Changing a minibinder against a DUF6922 domain-containing protein

The target is a DUF6922 domain-containing protein from Chitinophagaceae.

Target sequence: MVPNLDKGLFWDWRYDEVDWQKTYRSVIERVLERGTKQEWEEIIRFYGMPKIVTALKDEIKFLPDYIIEEVSSYFNIRKEEMACFIRKQSRKGQWI

Starting binder sequence: NPNPPSPAERVLLEDLAYIERQIAETEREFRRSKGRDRRRHLADYLRQLYAYRRQLRALIAAQ

All structures and outcomes described here come from computation, and none has been measured in an experiment.

Round 1. E29D shortens Glu29, which sits in the binder's first helix and rests against target Trp11. Predicted affinity decreases, so the starting design remains the parent. Asp29 still touches Trp11, and adds a hydrogen bond to it and a salt bridge with target Arg34. These contacts look favorable and do not explain the decline.

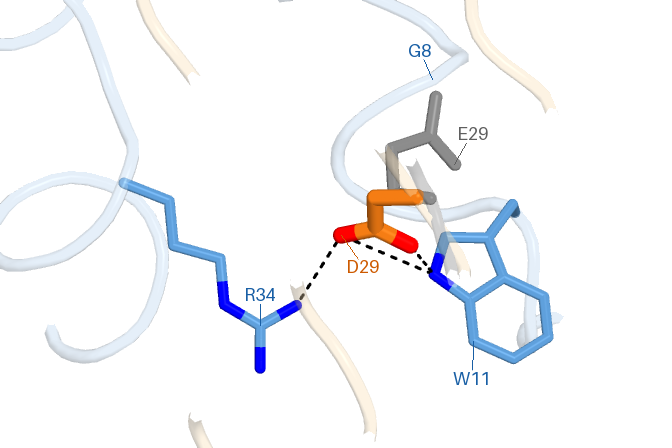
E29D near target Gly8, Trp11 and Arg34, with the old binder overlaid on the new pose, the old side chain gray, the new one orange and target residues blue. Dashes in these pictures mark polar contacts in a single prediction; the text goes by what most predictions agree on, which may be fewer bonds.

Round 2. In the binder's second helix, Leu59 lies against target Gln94 and Ile96, and L59R gives it a long, charged side chain. The change is expected to hurt badly and is dropped. The variant cannot be placed reliably on the target, but a plausible reason is that arginine suits the nonpolar surface of Ile96 less well than leucine does.

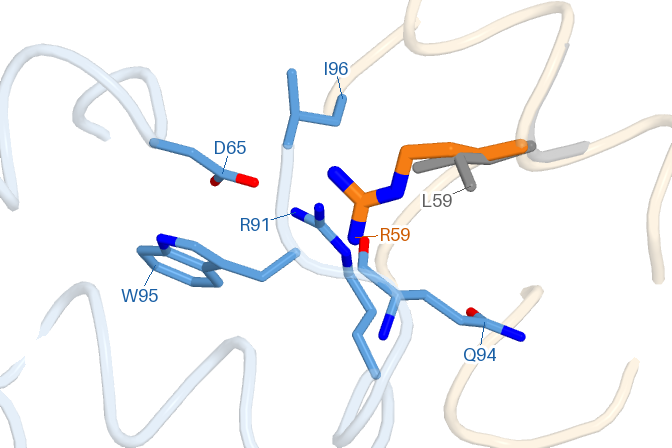
L59R overlaid on the parent's pose, near target Asp65, Arg91, Gln94, Trp95 and Ile96.

Round 3. Y45V trims Tyr45, a second-helix residue that hydrogen-bonds to target Glu33 and leans on Arg34. Predicted affinity increases greatly, and the variant becomes the parent. Val45 keeps the Arg34 contact without the hydrogen bond. Farther away, target Arg91 trades its salt bridge with binder Asp15 for one with Glu14, and binder Pro7 shifts from target Ser90 to Lys92. The smaller side chain may let the whole binder settle more comfortably.

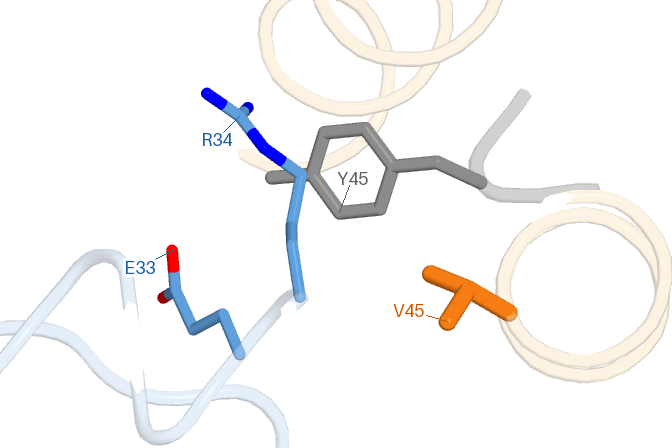
Y45V beside target Glu33 and Arg34.

Round 4. E29Q removes the charge from binder Glu29. In this parent, the glutamate touches target Gly8, Leu9 and Trp11, hydrogen-bonds to the Leu9 backbone and pairs with Arg34, although it also lies near the like-charged Asp6. The variant is predicted to bind much more weakly and is set aside. Gln29 retains only the Gly8 and Trp11 contacts. Taken with round 1, this suggests that the site needs both the charge and the reach of glutamate.

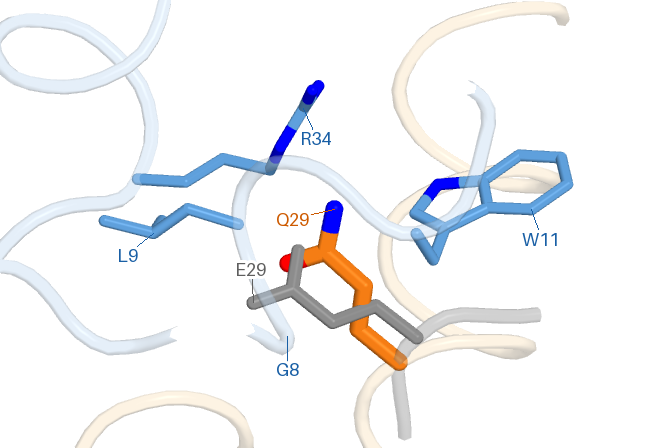
E29Q with target Gly8, Leu9, Trp11 and Arg34.

Round 5. Arg28, on the binder's first helix, lies against target Trp11, and R28T makes it short and neutral. This change is expected to help and is carried forward. Thr28 still touches Trp11, while binder Tyr52 loses its hydrogen bond to the backbone of target Asp65. A long, charged side chain seems unnecessary here, though the contacts do not account for the gain.

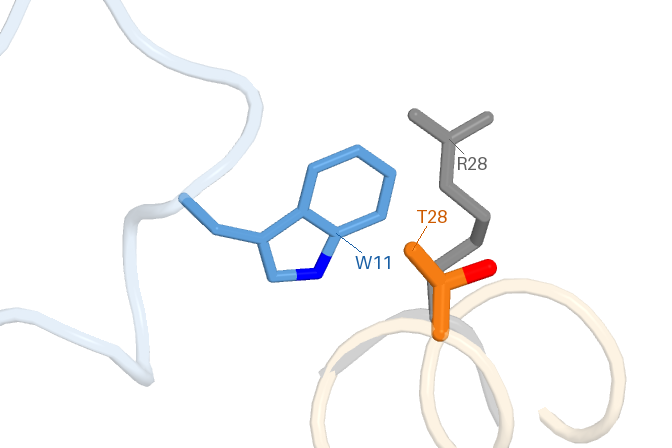
R28T next to target Trp11.

Round 6. T26F puts an aromatic ring in place of first-helix Thr26, which only grazes target Arg34. Predicted affinity decreases sharply, and the parent is kept. No dependable binding arrangement emerges for the variant. Phenylalanine may be too bulky for the space beside Arg34, so a light contact need not mean there is room to fill.

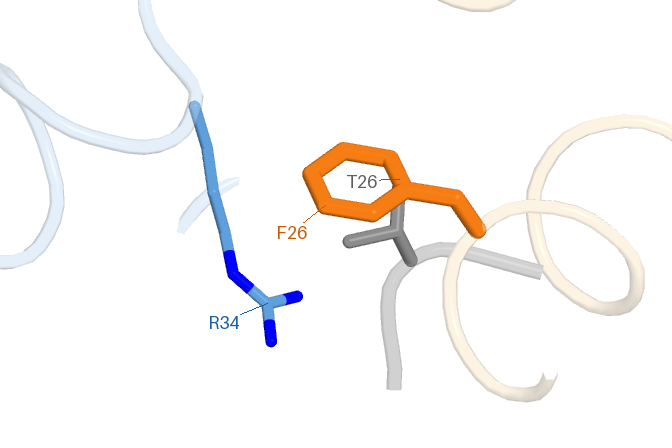
T26F next to target Arg34.

Round 7. R38D reverses the charge of Arg38, a second-helix residue that rests on target Asp6 and forms salt bridges with Asp6 and Glu39. The variant is predicted to bind far more weakly and is discarded. Its position on the target is uncertain, but an aspartate facing these acidic residues would probably turn attraction into repulsion.

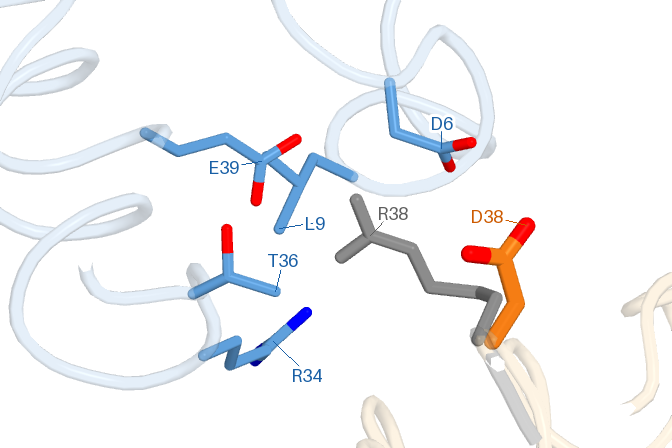
R38D overlaid on the parent's pose, near target Asp6, Leu9, Arg34, Thr36 and Glu39.

Round 8. In the binder's first helix, Asp15 forms salt bridges with target Arg87 and Lys88 while lying close to the acidic Asp65. D15Y replaces it with a large, neutral side chain. The change is expected to hurt severely, so Asp15 stays. There is no trustworthy model of the new contacts, and either the lost charge or the added bulk could be responsible.

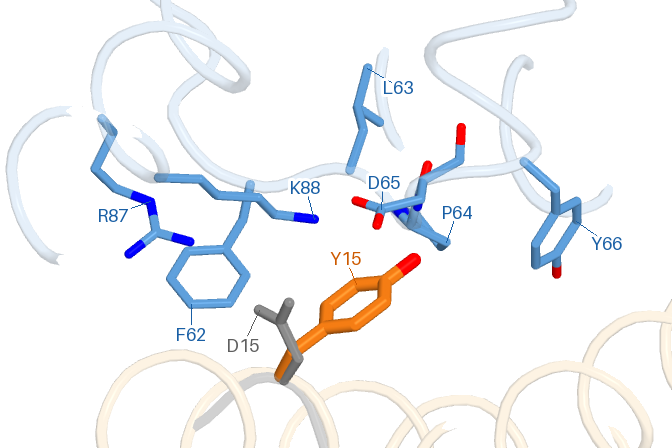
D15Y overlaid on the parent's pose, near target Phe62, Leu63, Pro64, Asp65, Tyr66, Arg87 and Lys88.

Round 9. R38E places glutamate where binder Arg38 pairs with target Asp6 and Glu39. Predicted affinity decreases steeply, and the change is not kept. The modelled complex is too uncertain to interpret. Since the longer acid fares as poorly as aspartate, the trouble probably lies in charge more than in length.

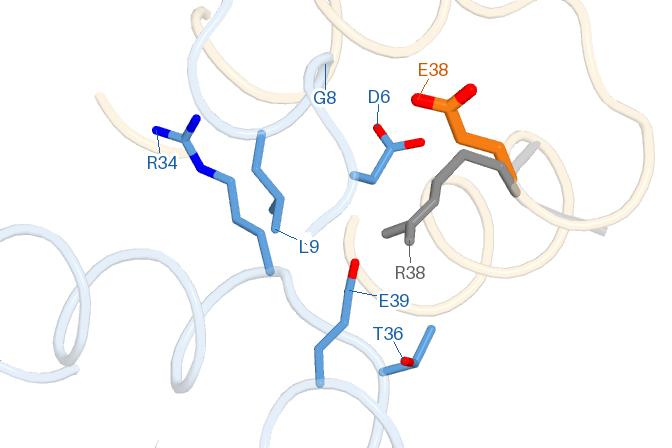
R38E overlaid on the parent's pose, near target Asp6, Gly8, Leu9, Arg34, Thr36 and Glu39.

Round 10. D15V substitutes a small nonpolar residue for binder Asp15, the partner of target Arg87 and Lys88. This variant is predicted to bind much more weakly, leaving the parent in place. It has no reliable placement on the target. Valine is far smaller than tyrosine, so bulk alone is unlikely to explain both results, and the missing salt bridges become the stronger explanation.

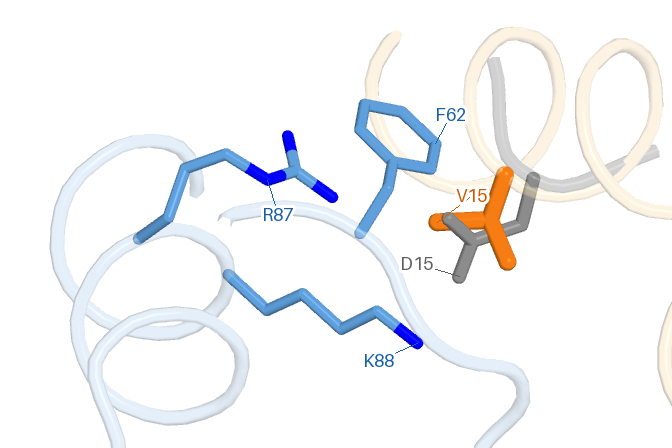
D15V overlaid on the parent's pose, near target Phe62, Arg87 and Lys88.

Round 11. Glu14, on the binder's first helix, forms salt bridges with target Arg87 and Arg91, and E14L makes it hydrophobic. The change is expected to hurt and is left behind. Leu14 lies against Arg91, and binder Pro7 picks up a contact with target Trp95. The new packing apparently falls short of replacing the charge pairing with this basic patch.

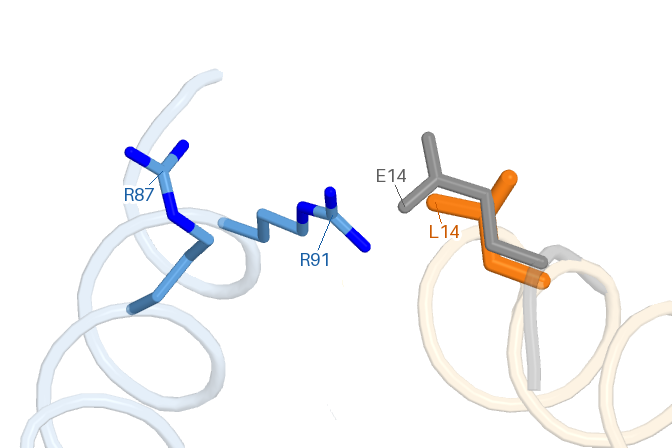
E14L beside target Arg87 and Arg91.

Round 12. R38N gives the binder a neutral amide in place of the arginine that bridges target Asp6 and Glu39. A large decrease in predicted affinity follows, and Arg38 is retained. The variant's contacts cannot be assigned with confidence. Asparagine brings no negative charge, so repulsion is unlikely to be the whole story at this position. Losing arginine's positive charge and reach appears to be enough.

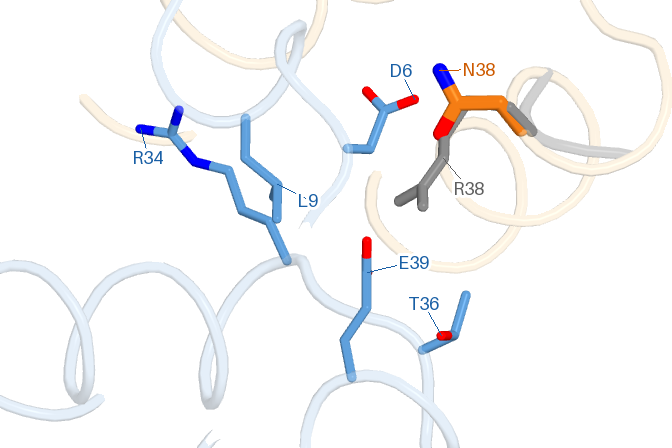
R38N overlaid on the parent's pose, near target Asp6, Leu9, Arg34, Thr36 and Glu39.

Round 13. V11Q puts a longer, polar side chain at first-helix Val11, which nestles against target Lys88 and Arg91. The variant is predicted to bind more weakly and is dropped. Gln11 touches Lys88 but no longer Arg91. Lysine and arginine have long hydrocarbon stems beneath their charged tips, and a compact nonpolar residue may fit against those stems better.

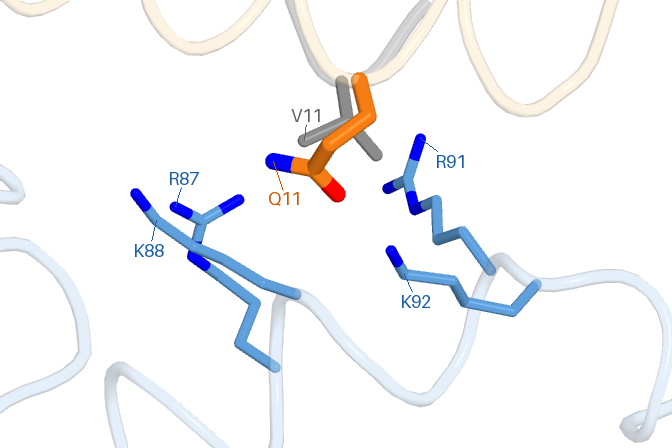
V11Q with target Arg87, Lys88, Arg91 and Lys92.

Round 14. D15N keeps roughly the shape of binder Asp15 but removes the charge that pairs with target Arg87 and Lys88. Predicted affinity decreases greatly, so the parent stands. The model gives no dependable placement for the variant. With aromatic, small nonpolar and similarly shaped polar replacements all faring poorly, the negative charge is very likely what matters.

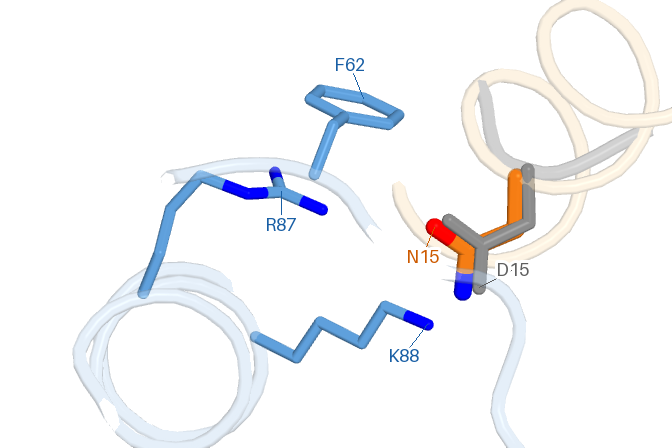
D15N overlaid on the parent's pose, near target Phe62, Arg87 and Lys88.

Round 15. Tyr18, in the binder's first helix, hydrogen-bonds to target Glu33 and lies against Glu33, Phe62 and Pro64. Y18I exchanges its ring for a branched aliphatic chain. Predicted affinity is about the same, and the change is not adopted. Ile18 touches only Phe62, which binder Asp15 and Ile19 now contact too. This extra packing may offset the lost interactions, which include the salt bridge from Asp15 to target Lys88.

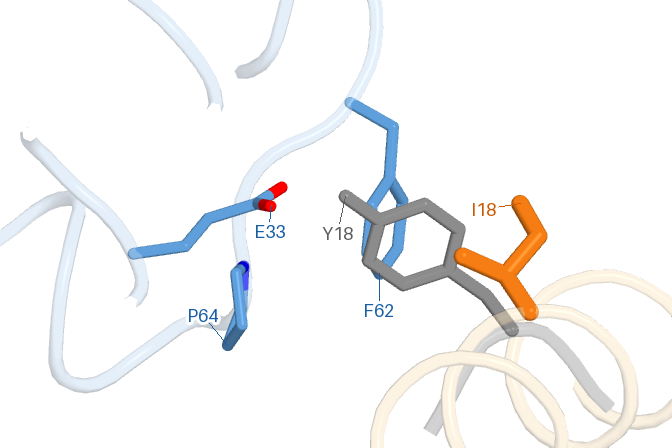
Y18I beside target Glu33, Phe62 and Pro64.

Round 16. Y52K replaces second-helix Tyr52, which covers target Pro64, Asp65 and Tyr66 and hydrogen-bonds to Asp65. The change is expected to make little difference, and the parent keeps its tyrosine. Lys52 rests on Asp65 and forms a salt bridge with it. Charge pairing seems to compensate for the broader surface that the ring provided.

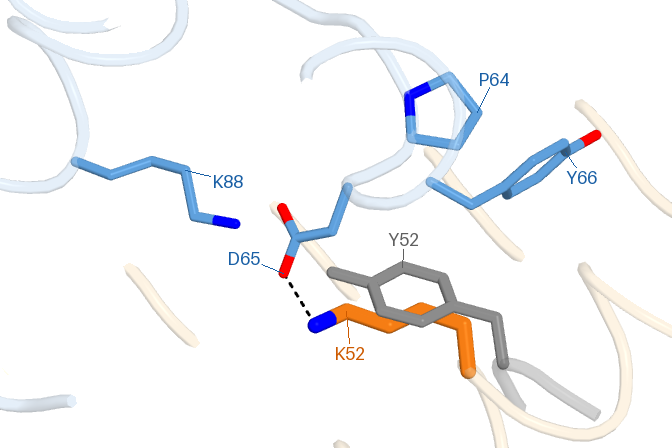
Y52K with target Pro64, Asp65, Tyr66 and Lys88.

Round 17. V11E introduces an acid where binder Val11 meets target Lys88 and Arg91. Predicted affinity decreases, so valine stays. Glu11 forms a salt bridge with target Arg87 and still touches Arg91, but leaves Lys88. As with glutamine, a longer polar side chain seems to spoil a snug fit, even when its charge complements the surroundings.

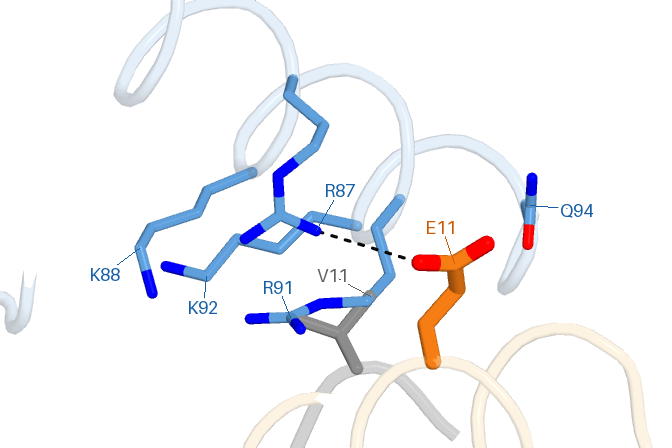
V11E with target Arg87, Lys88, Arg91, Lys92 and Gln94.

Round 18. R54A cuts back Arg54, a second-helix residue with no lasting contact with the target. The variant is predicted to bind more tightly and becomes the parent. Ala54 makes no consistent contact either, but nearby binder Tyr52 gains hydrogen bonds to target Lys88 and the Asp65 backbone, and now touches Ile96. The effect is probably indirect: alanine favors helices, and removing a positive charge may ease the approach to the target's basic patch.

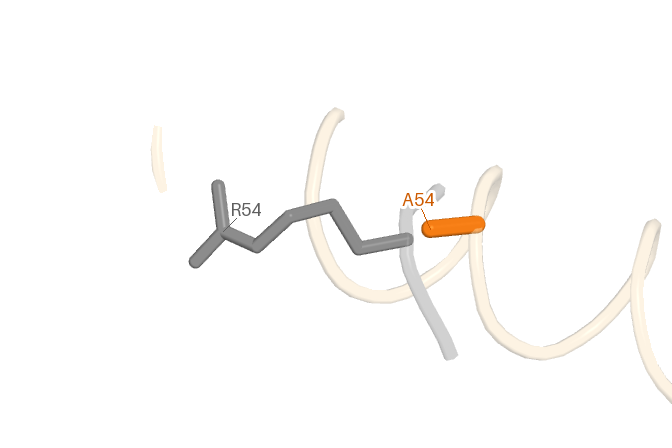
R54A, with no target residue close enough to be drawn.

Round 19. Y18I is made in the new parent, where binder Tyr18 lies against target Glu33 and Phe62 and hydrogen-bonds to Glu33 and the Phe62 backbone. Here the change is expected to hurt, and it is not kept. Ile18 retains only its packing against Phe62, and binder Glu14 loses its salt bridge with target Arg87. The tyrosine had no backbone hydrogen bond to give up in round 15, which may explain why the same change now costs more.

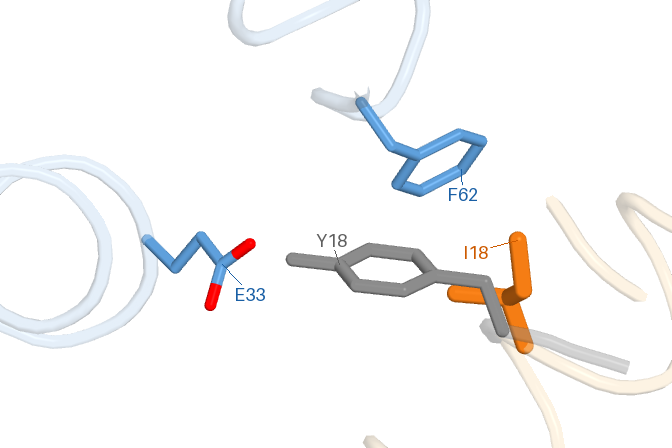
Y18I beside target Glu33 and Phe62.

The best design overall is the parent from round 18. It carries Y45V+R28T+R54A and is predicted to bind much more tightly than the starting binder, with a confidently modelled interface.

Final binder sequence: NPNPPSPAERVLLEDLAYIERQIAETETEFRRSKGRDRRRHLADVLRQLYAYRAQLRALIAAQ

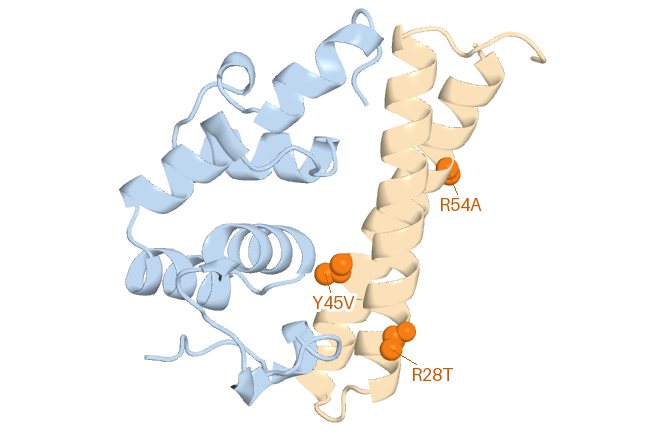
The whole final complex, with the target pale blue, the binder pale orange and the side chains that differ from the start as orange spheres.

Against this target, the predictions favor a binder that matches each charged patch locally. Binder position 15 wants aspartate facing the basic helix that carries target Arg87, Lys88 and Arg91, supported by glutamate at 14. Position 38 wants arginine for target Asp6 and Glu39. Position 29 does best with glutamate, which reaches both target Arg34 and the Leu9 backbone.

Around these charges, the predictions favor modest, uncharged side chains: valine at 11 against target Lys88 and Arg91, valine at 45 against Arg34, threonine at 28 against Trp11, and leucine at 59 against Ile96. Tyrosine is the safer choice at 18, where it engages target Glu33 and Phe62, while position 52 can meet target Asp65 with either tyrosine or lysine, at least in the parent where both were compared. Away from direct contact, alanine is preferred to arginine at 54.

The changes to avoid most are those predicted to cost the most affinity: removing the charge at 15, 29 or 38, placing an aromatic ring at 26 or 45, and putting arginine at 59. Longer polar residues at 11 and leucine at 14 carry smaller penalties. A new salt bridge is not enough to recommend a change, since those modelled for binder Asp29, Glu11 and Lys52 bring no predicted gain.